The target is a bacterial MobA-like NTP transferase domain-containing protein.

Target sequence: MNKIVGLLLAAGSARRFGGNKLLQRLPDGELIIAASARTLATSTDRCIALIRPDQPQLRHTLTNLGIECIEVIHADEGMGVTLASGVQATHEAAGWLVALGDMPCIKPDTVRAVAKAIRLGADIAAPFHEGQRGHPVGFAARWGEALSVLTGDTGARNILREQANAIVRVPVNDSGCLLDIDTPADLQALSSTQGFA

Starting binder sequence: QREFTDEQMRQIYRIIKRYIGQPPDVEFLEEAIEFLSSRFGVSSDEILDFLREKAREYRYSVSDEELKKLARDLWEFLVRNQ

All structures and binding effects described here come from computation, not from experiment.

## Design 1

Q: Arg10, in the binder's first helix, only grazes the target's Ile118, Gly121, Ala122, Asp123 and Ala140. What does Arg10Ala do?

A: Predicted affinity rises, and this becomes the baseline. Ala10 just reaches the target's Gly121, while binder Leu29 now packs against target Leu120. Removing a long side chain that contributes little may let the binder settle closer.

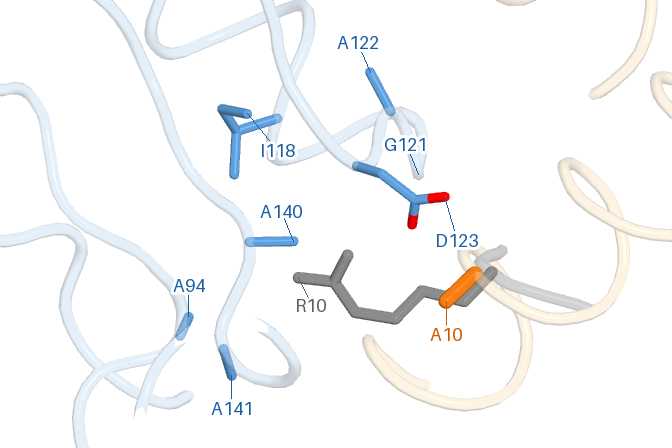
Arg10Ala near the target's Gly121, Ala122 and Asp123, with the old side chain gray, the new one orange and target residues blue. The close-ups each come from a single predicted structure, whose polar contacts are dashed; only those that persist from model to model count as bonds in the text.

## Design 2

Q: Binder Asp6 forms a salt bridge with target Arg119, and Arg14 lies near the like-charged Arg142. Pro23 rests on the target's Asn165 to Val168, and Leu29 on Leu120. How does Asp6Asn + Arg14Gln + Pro23Ile + Leu29Ile fare?

A: It is expected to be a much weaker binder, and the baseline stands. No reliable complex emerges. The lost charge pair, a looser loop or a reshaped side chain at 29 could each contribute.

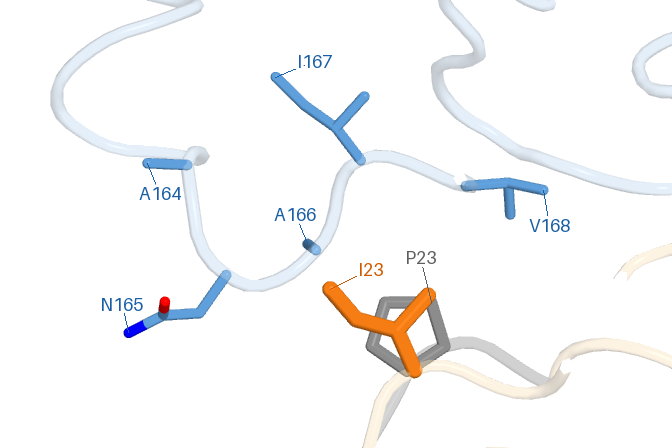
Pro23Ile laid onto the baseline pose, beside target residues Ala164 to Val168.

## Design 3

Q: Leu29, in the binder's second helix, packs against target Leu120. What follows from Leu29Met alone?

A: Predicted affinity falls sharply, so Leu29 stays. The binder can no longer be placed with confidence. Methionine is also hydrophobic, but unbranched and more flexible, which suggests that leucine's particular shape matters here.

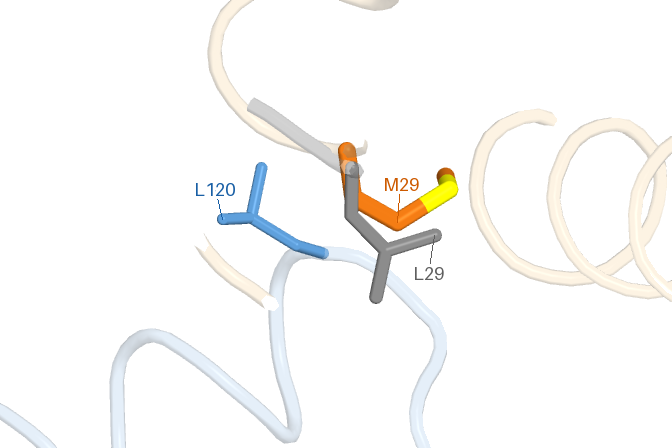
Leu29Met next to the target's Leu120.

## Design 4

Q: Tyr13, in the binder's first helix, lies against the target's Gly121, Ala122 and Val168. What is the effect of Tyr13Trp?

A: A far weaker binder is expected, and the substitution is dropped. With the binding mode uncertain, the cause is open, but the larger indole may not fit so close to the target's loop.

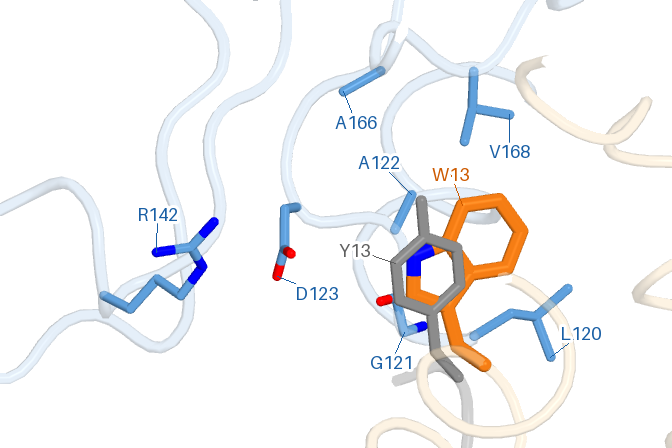
Tyr13Trp among target residues including Gly121, Ala122 and Val168.

## Design 5

Q: Binder Asp6 pairs with target Arg119, and Met9 touches Leu120. Glu30 packs on the target's Lys116 and Leu120 and forms a salt bridge with the lysine, while Ser61 has no lasting contact. What about Asp6Glu + Met9Lys + Glu30Ala + Ser61Asp?

A: Predicted affinity drops steeply, leaving the baseline unchanged. No dependable pose is found. Putting a charge beside Leu120 and removing Lys116's partner are plausible costs, though neither is isolated.

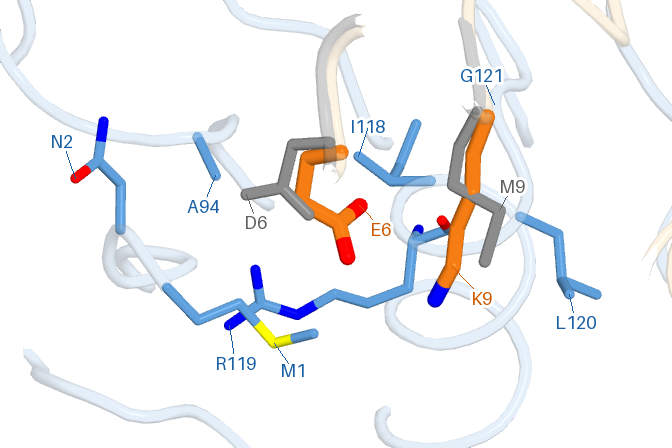
Asp6Glu and Met9Lys overlaid on the baseline pose, near the target's Arg119 and Leu120.

## Design 6

Q: Pro24, in the loop between the binder's first two helices, makes only glancing contact with target Val168. What does Pro24Leu change?

A: Predicted affinity rises greatly, giving a new baseline. Leu24 forms a backbone-to-backbone hydrogen bond with Arg169 in the target's strand. Proline has no amide hydrogen and restricts the backbone, so its removal probably frees the loop to pair with that strand.

The neighbors shift too. Binder Tyr13 now hydrogen-bonds to the backbone of target Ala166, and Lys17 trades its packing on Ala166 for a hydrogen bond to Asn165's backbone. Pro23 leaves Ala166 and Ile167 and gains Arg169.

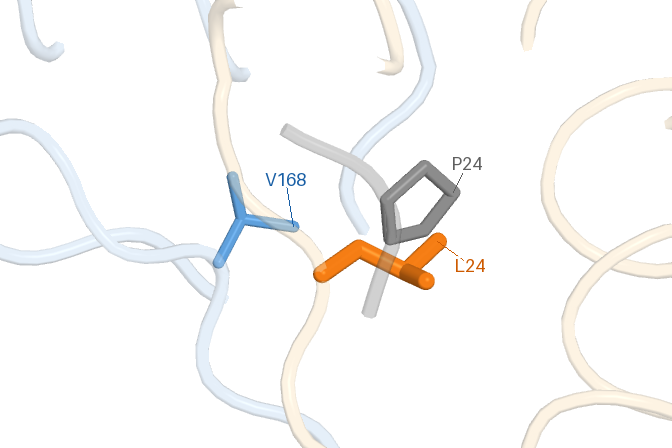
Pro24Leu beside the target's Val168.

## Design 7

Q: Binder Gly21, in the same loop, brushes target Asn165, and Arg80, in the fourth helix, has no steady target contact. How does Gly21Lys + Arg80Ala compare?

A: This is expected to be a stronger binder, and both substitutions carry forward. Lys21 still only brushes Asn165, and Ala80 makes no steady contact either, so the contacts do not explain the gain.

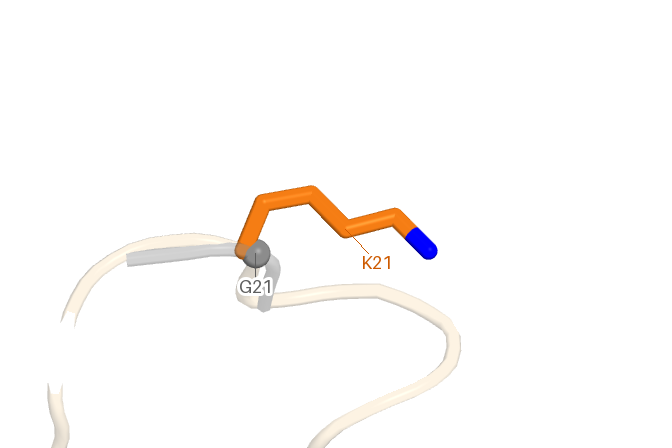
Gly21Lys, with no target residue near enough to be drawn.

## Design 8

Q: Binder Pro23 packs on the target's Asn165 and Arg169. Val26, in the second helix, sits against Ala117, Val168 and Val170, its backbone hydrogen-bonded to that of Arg169. What comes of Pro23Thr + Val26Tyr?

A: Predicted affinity falls a long way, and neither is kept. Thr23 hydrogen-bonds to the backbone of target Ala164 and Asn165 and still touches Arg169. Tyr26 keeps the backbone bond and the Ala117 and Val170 contacts, but exchanges Val168 for Lys116 and Leu120. Binder Ile33 also reaches Leu120. New contacts evidently need not help: the ring may be too bulky for valine's niche, or the loop may need proline's rigidity.

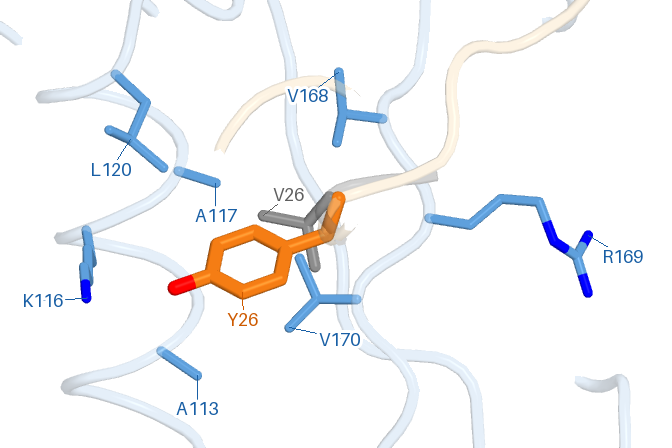
Val26Tyr amid the target's Lys116, Ala117, Leu120, Val168 and Val170.

## Design 9

Q: Met9, early in the binder's first helix, packs against target Leu120. What happens with Met9Pro?

A: Predicted affinity is essentially unchanged, so the baseline keeps Met9. Pro9 also touches Leu120, while binder Asp6 loses its salt bridge with target Arg119. Proline is often tolerated in a helix's first turn, and the salt bridge appears dispensable.

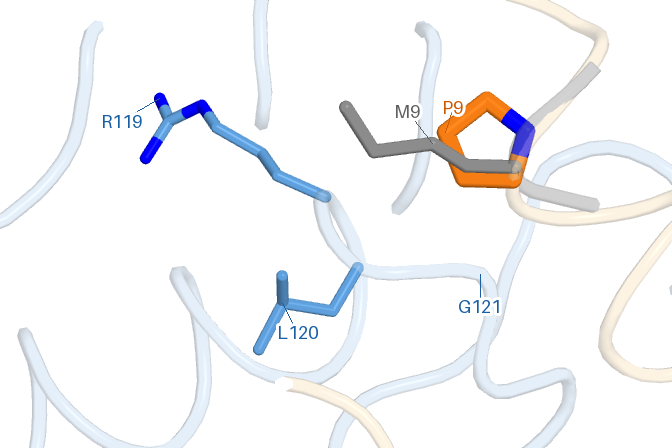
Met9Pro near the target's Arg119, Leu120 and Gly121.

## Design 10

Q: Binder Arg14 lies against the like-charged target Arg142. Lys17 hydrogen-bonds to the backbone of target Asn165, which Lys21 grazes, and Leu29 packs on Leu120 and Ala122. What is the result of Arg14Lys + Lys17Leu + Lys21His + Leu29Lys?

A: The design is expected to bind far more weakly and is set aside. Its placement on the target is unresolved. Leucine's side chain cannot donate Lys17's hydrogen bond, and lysine at 29 brings charge to a hydrophobic contact, so either may be responsible.

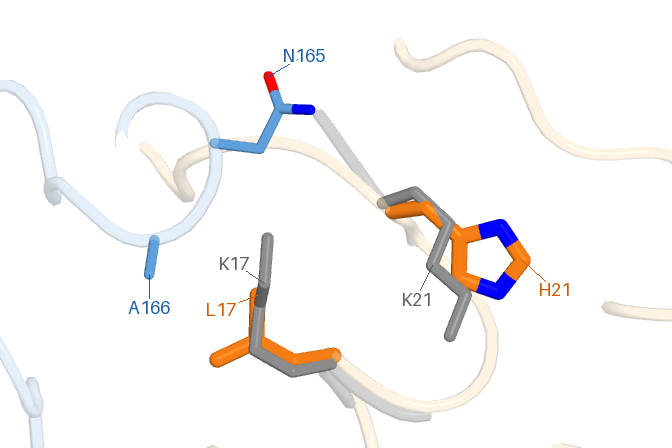
Lys17Leu and Lys21His superimposed on the baseline pose, by the target's Asn165 and Ala166.

## Design 11

Q: Binder Tyr13 covers the target's Gly121 to Asp123 and Val168 and hydrogen-bonds to Ala166's backbone, while Lys21 grazes Asn165. Leu29 touches target Leu120 and Ala122, and Glu30 touches Leu120 and pairs with Lys116. How does Tyr13Glu + Lys21Arg + Leu29Ile + Glu30Phe do?

A: Predicted affinity is much lower, and the baseline holds. No trustworthy complex is obtained. Glutamate at 13 gives up ring packing and could repel target Asp123, but the reshaped residue 29 and lost salt bridge are also suspects.

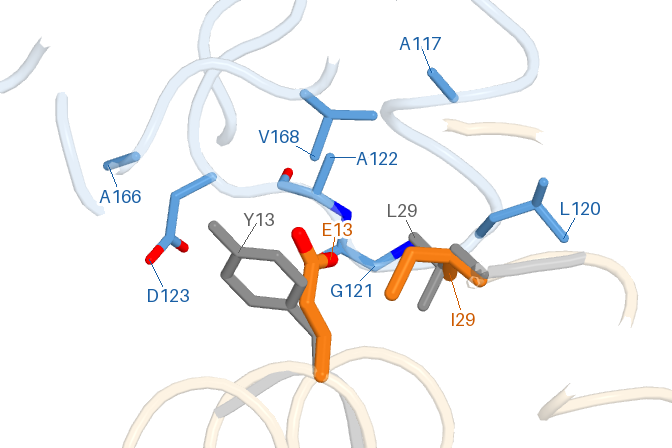
Tyr13Glu and Leu29Ile laid onto the baseline pose, near the target's Leu120, Ala122, Asp123 and Val168.

## Design 12

Q: Binder Lys21 lightly touches target Asn165, while Glu30 forms a salt bridge with Lys116 and packs on Leu120. What does Lys21Arg + Glu30Arg do?

A: Predicted affinity falls, so neither is adopted. Arg21 grazes Asn165 as lysine did. Arg30 keeps the Leu120 contact but loses the salt bridge and places a positive charge near Lys116. That reversal is the likelier cause, although it is not tested alone.

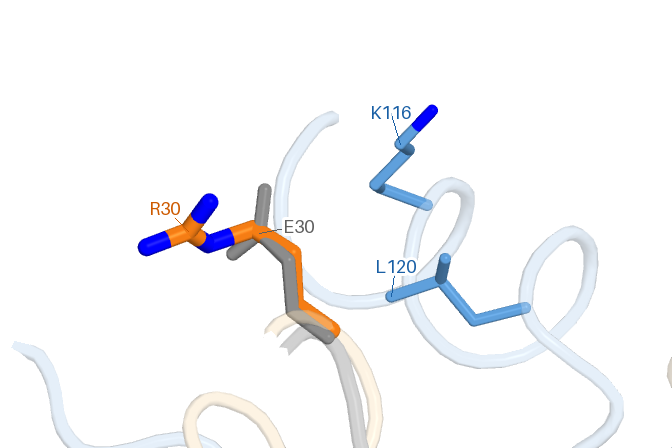
Glu30Arg beside the target's Lys116 and Leu120.

## Design 13

Q: Binder Ala10 skims the target's Gly121 and Arg142, and Tyr13 packs on Gly121 to Asp123 and Val168 while bonding to Ala166's backbone. Pro23 rests on target Asn165 and Arg169, and Glu30 engages Lys116 and Leu120. What follows from Ala10Arg + Tyr13Ala + Pro23Leu + Glu30Leu?

A: A much weaker binder is expected, and the baseline remains. The prediction settles on no credible pose. The design reverses the favorable substitution at 10 and removes the tyrosine ring, the loop proline and the acid at 30, so the loss may have several sources.

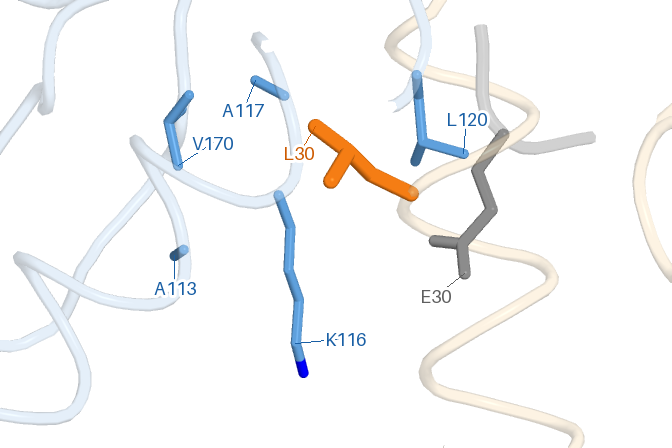
Glu30Leu near the target's Lys116, Ala117 and Leu120.

## Design 14

Q: Binder Gln1 has no persistent contact, Met9 packs on target Leu120, Arg14 lies against the like-charged Arg142, and Glu27 grazes Pro171. How does Gln1His + Met9Pro + Arg14His + Glu27Asn fare?

A: Predicted affinity rises, and all four enter the baseline. His14 packs against target Asp123 and hydrogen-bonds to it, while positions 1, 9 and 27 behave much as before. Binder Asp25 gains contact with target Pro171, and Ile33 with Leu120. The Asp6 salt bridge to Arg119 disappears, as does Leu29's contact with Ala122.

Met9Pro was neutral alone, and exchanging repulsion for a hydrogen bond makes His14 the likeliest contributor. It is not isolated, however, and the glutamine and lysine tried there came with other substitutions that obscure their effects.

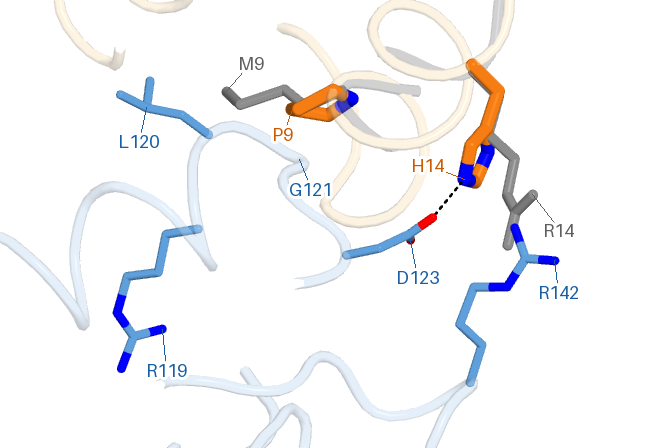
Met9Pro and Arg14His near the target's Leu120, Asp123 and Arg142.

## Design 15

Q: Binder Leu24 and Val26 both hydrogen-bond, backbone to backbone, with target Arg169, and Val26 also packs on Ala117, Val168 and Val170. What is the effect of Leu24Lys + Val26Ser?

A: Predicted affinity falls heavily, and the baseline is retained. No convincing bound arrangement remains. Both new residues could still make backbone bonds, which points to the side chains: serine may leave the hydrophobic niche underfilled, and lysine may be repelled by Arg169.

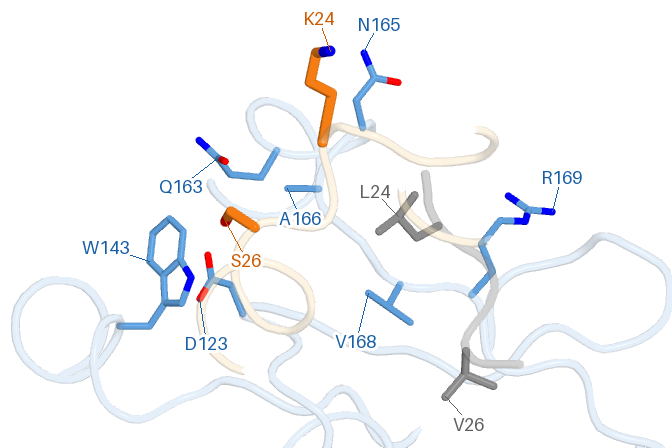
Val26Ser and Leu24Lys overlaid on the baseline pose, near the target's Val168 and Arg169.

## What the predictions favor

Design 14 is the best overall, with a confidently modelled interface and much higher predicted affinity than the start. It carries Gln1His + Met9Pro + Arg10Ala + Arg14His + Gly21Lys + Pro24Leu + Glu27Asn + Arg80Ala.

Final binder sequence: HREFTDEQPAQIYHIIKRYIKQPLDVNFLEEAIEFLSSRFGVSSDEILDFLREKAREYRYSVSDEELKKLARDLWEFLVANQ

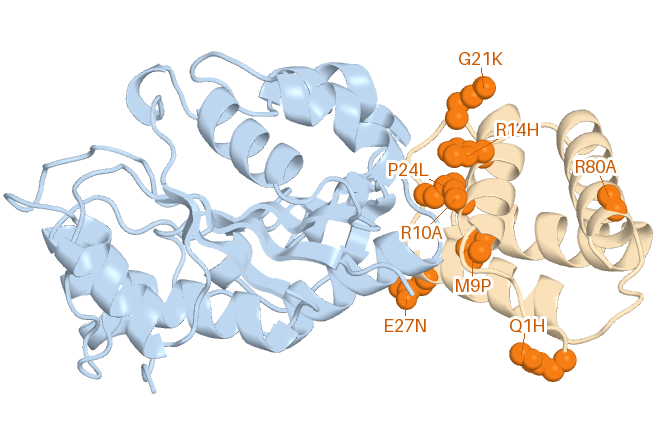
The whole final complex, with the target pale blue, the binder pale orange and side chains that differ from the start as orange spheres.

The predictions favor a binder loop that pairs with the target's strand at Arg169 through the backbones of residues 24 and 26, with leucine rather than proline at 24. They also favor close-fitting hydrophobic side chains: Val26 against the target's Ala117, Val168 and Val170, and Leu29 against Leu120, supported by Ile33 and methionine or proline at 9.

In the binder's first helix, the preference is for a small residue at 10 and tyrosine at 13, packing on the target's loop and bonding to Ala166's backbone. Evidence from combined substitutions also supports His14 facing target Asp123, Lys17 and Pro23 by Asn165, and an acid at 30 opposite Lys116.

The clearest things to avoid are tryptophan at 13 and methionine at 29, each sharply lowering predicted affinity on its own. Less certainly, the predictions disfavor bulky or small polar residues at 26 and positive charges facing the target's Lys116 or Arg142.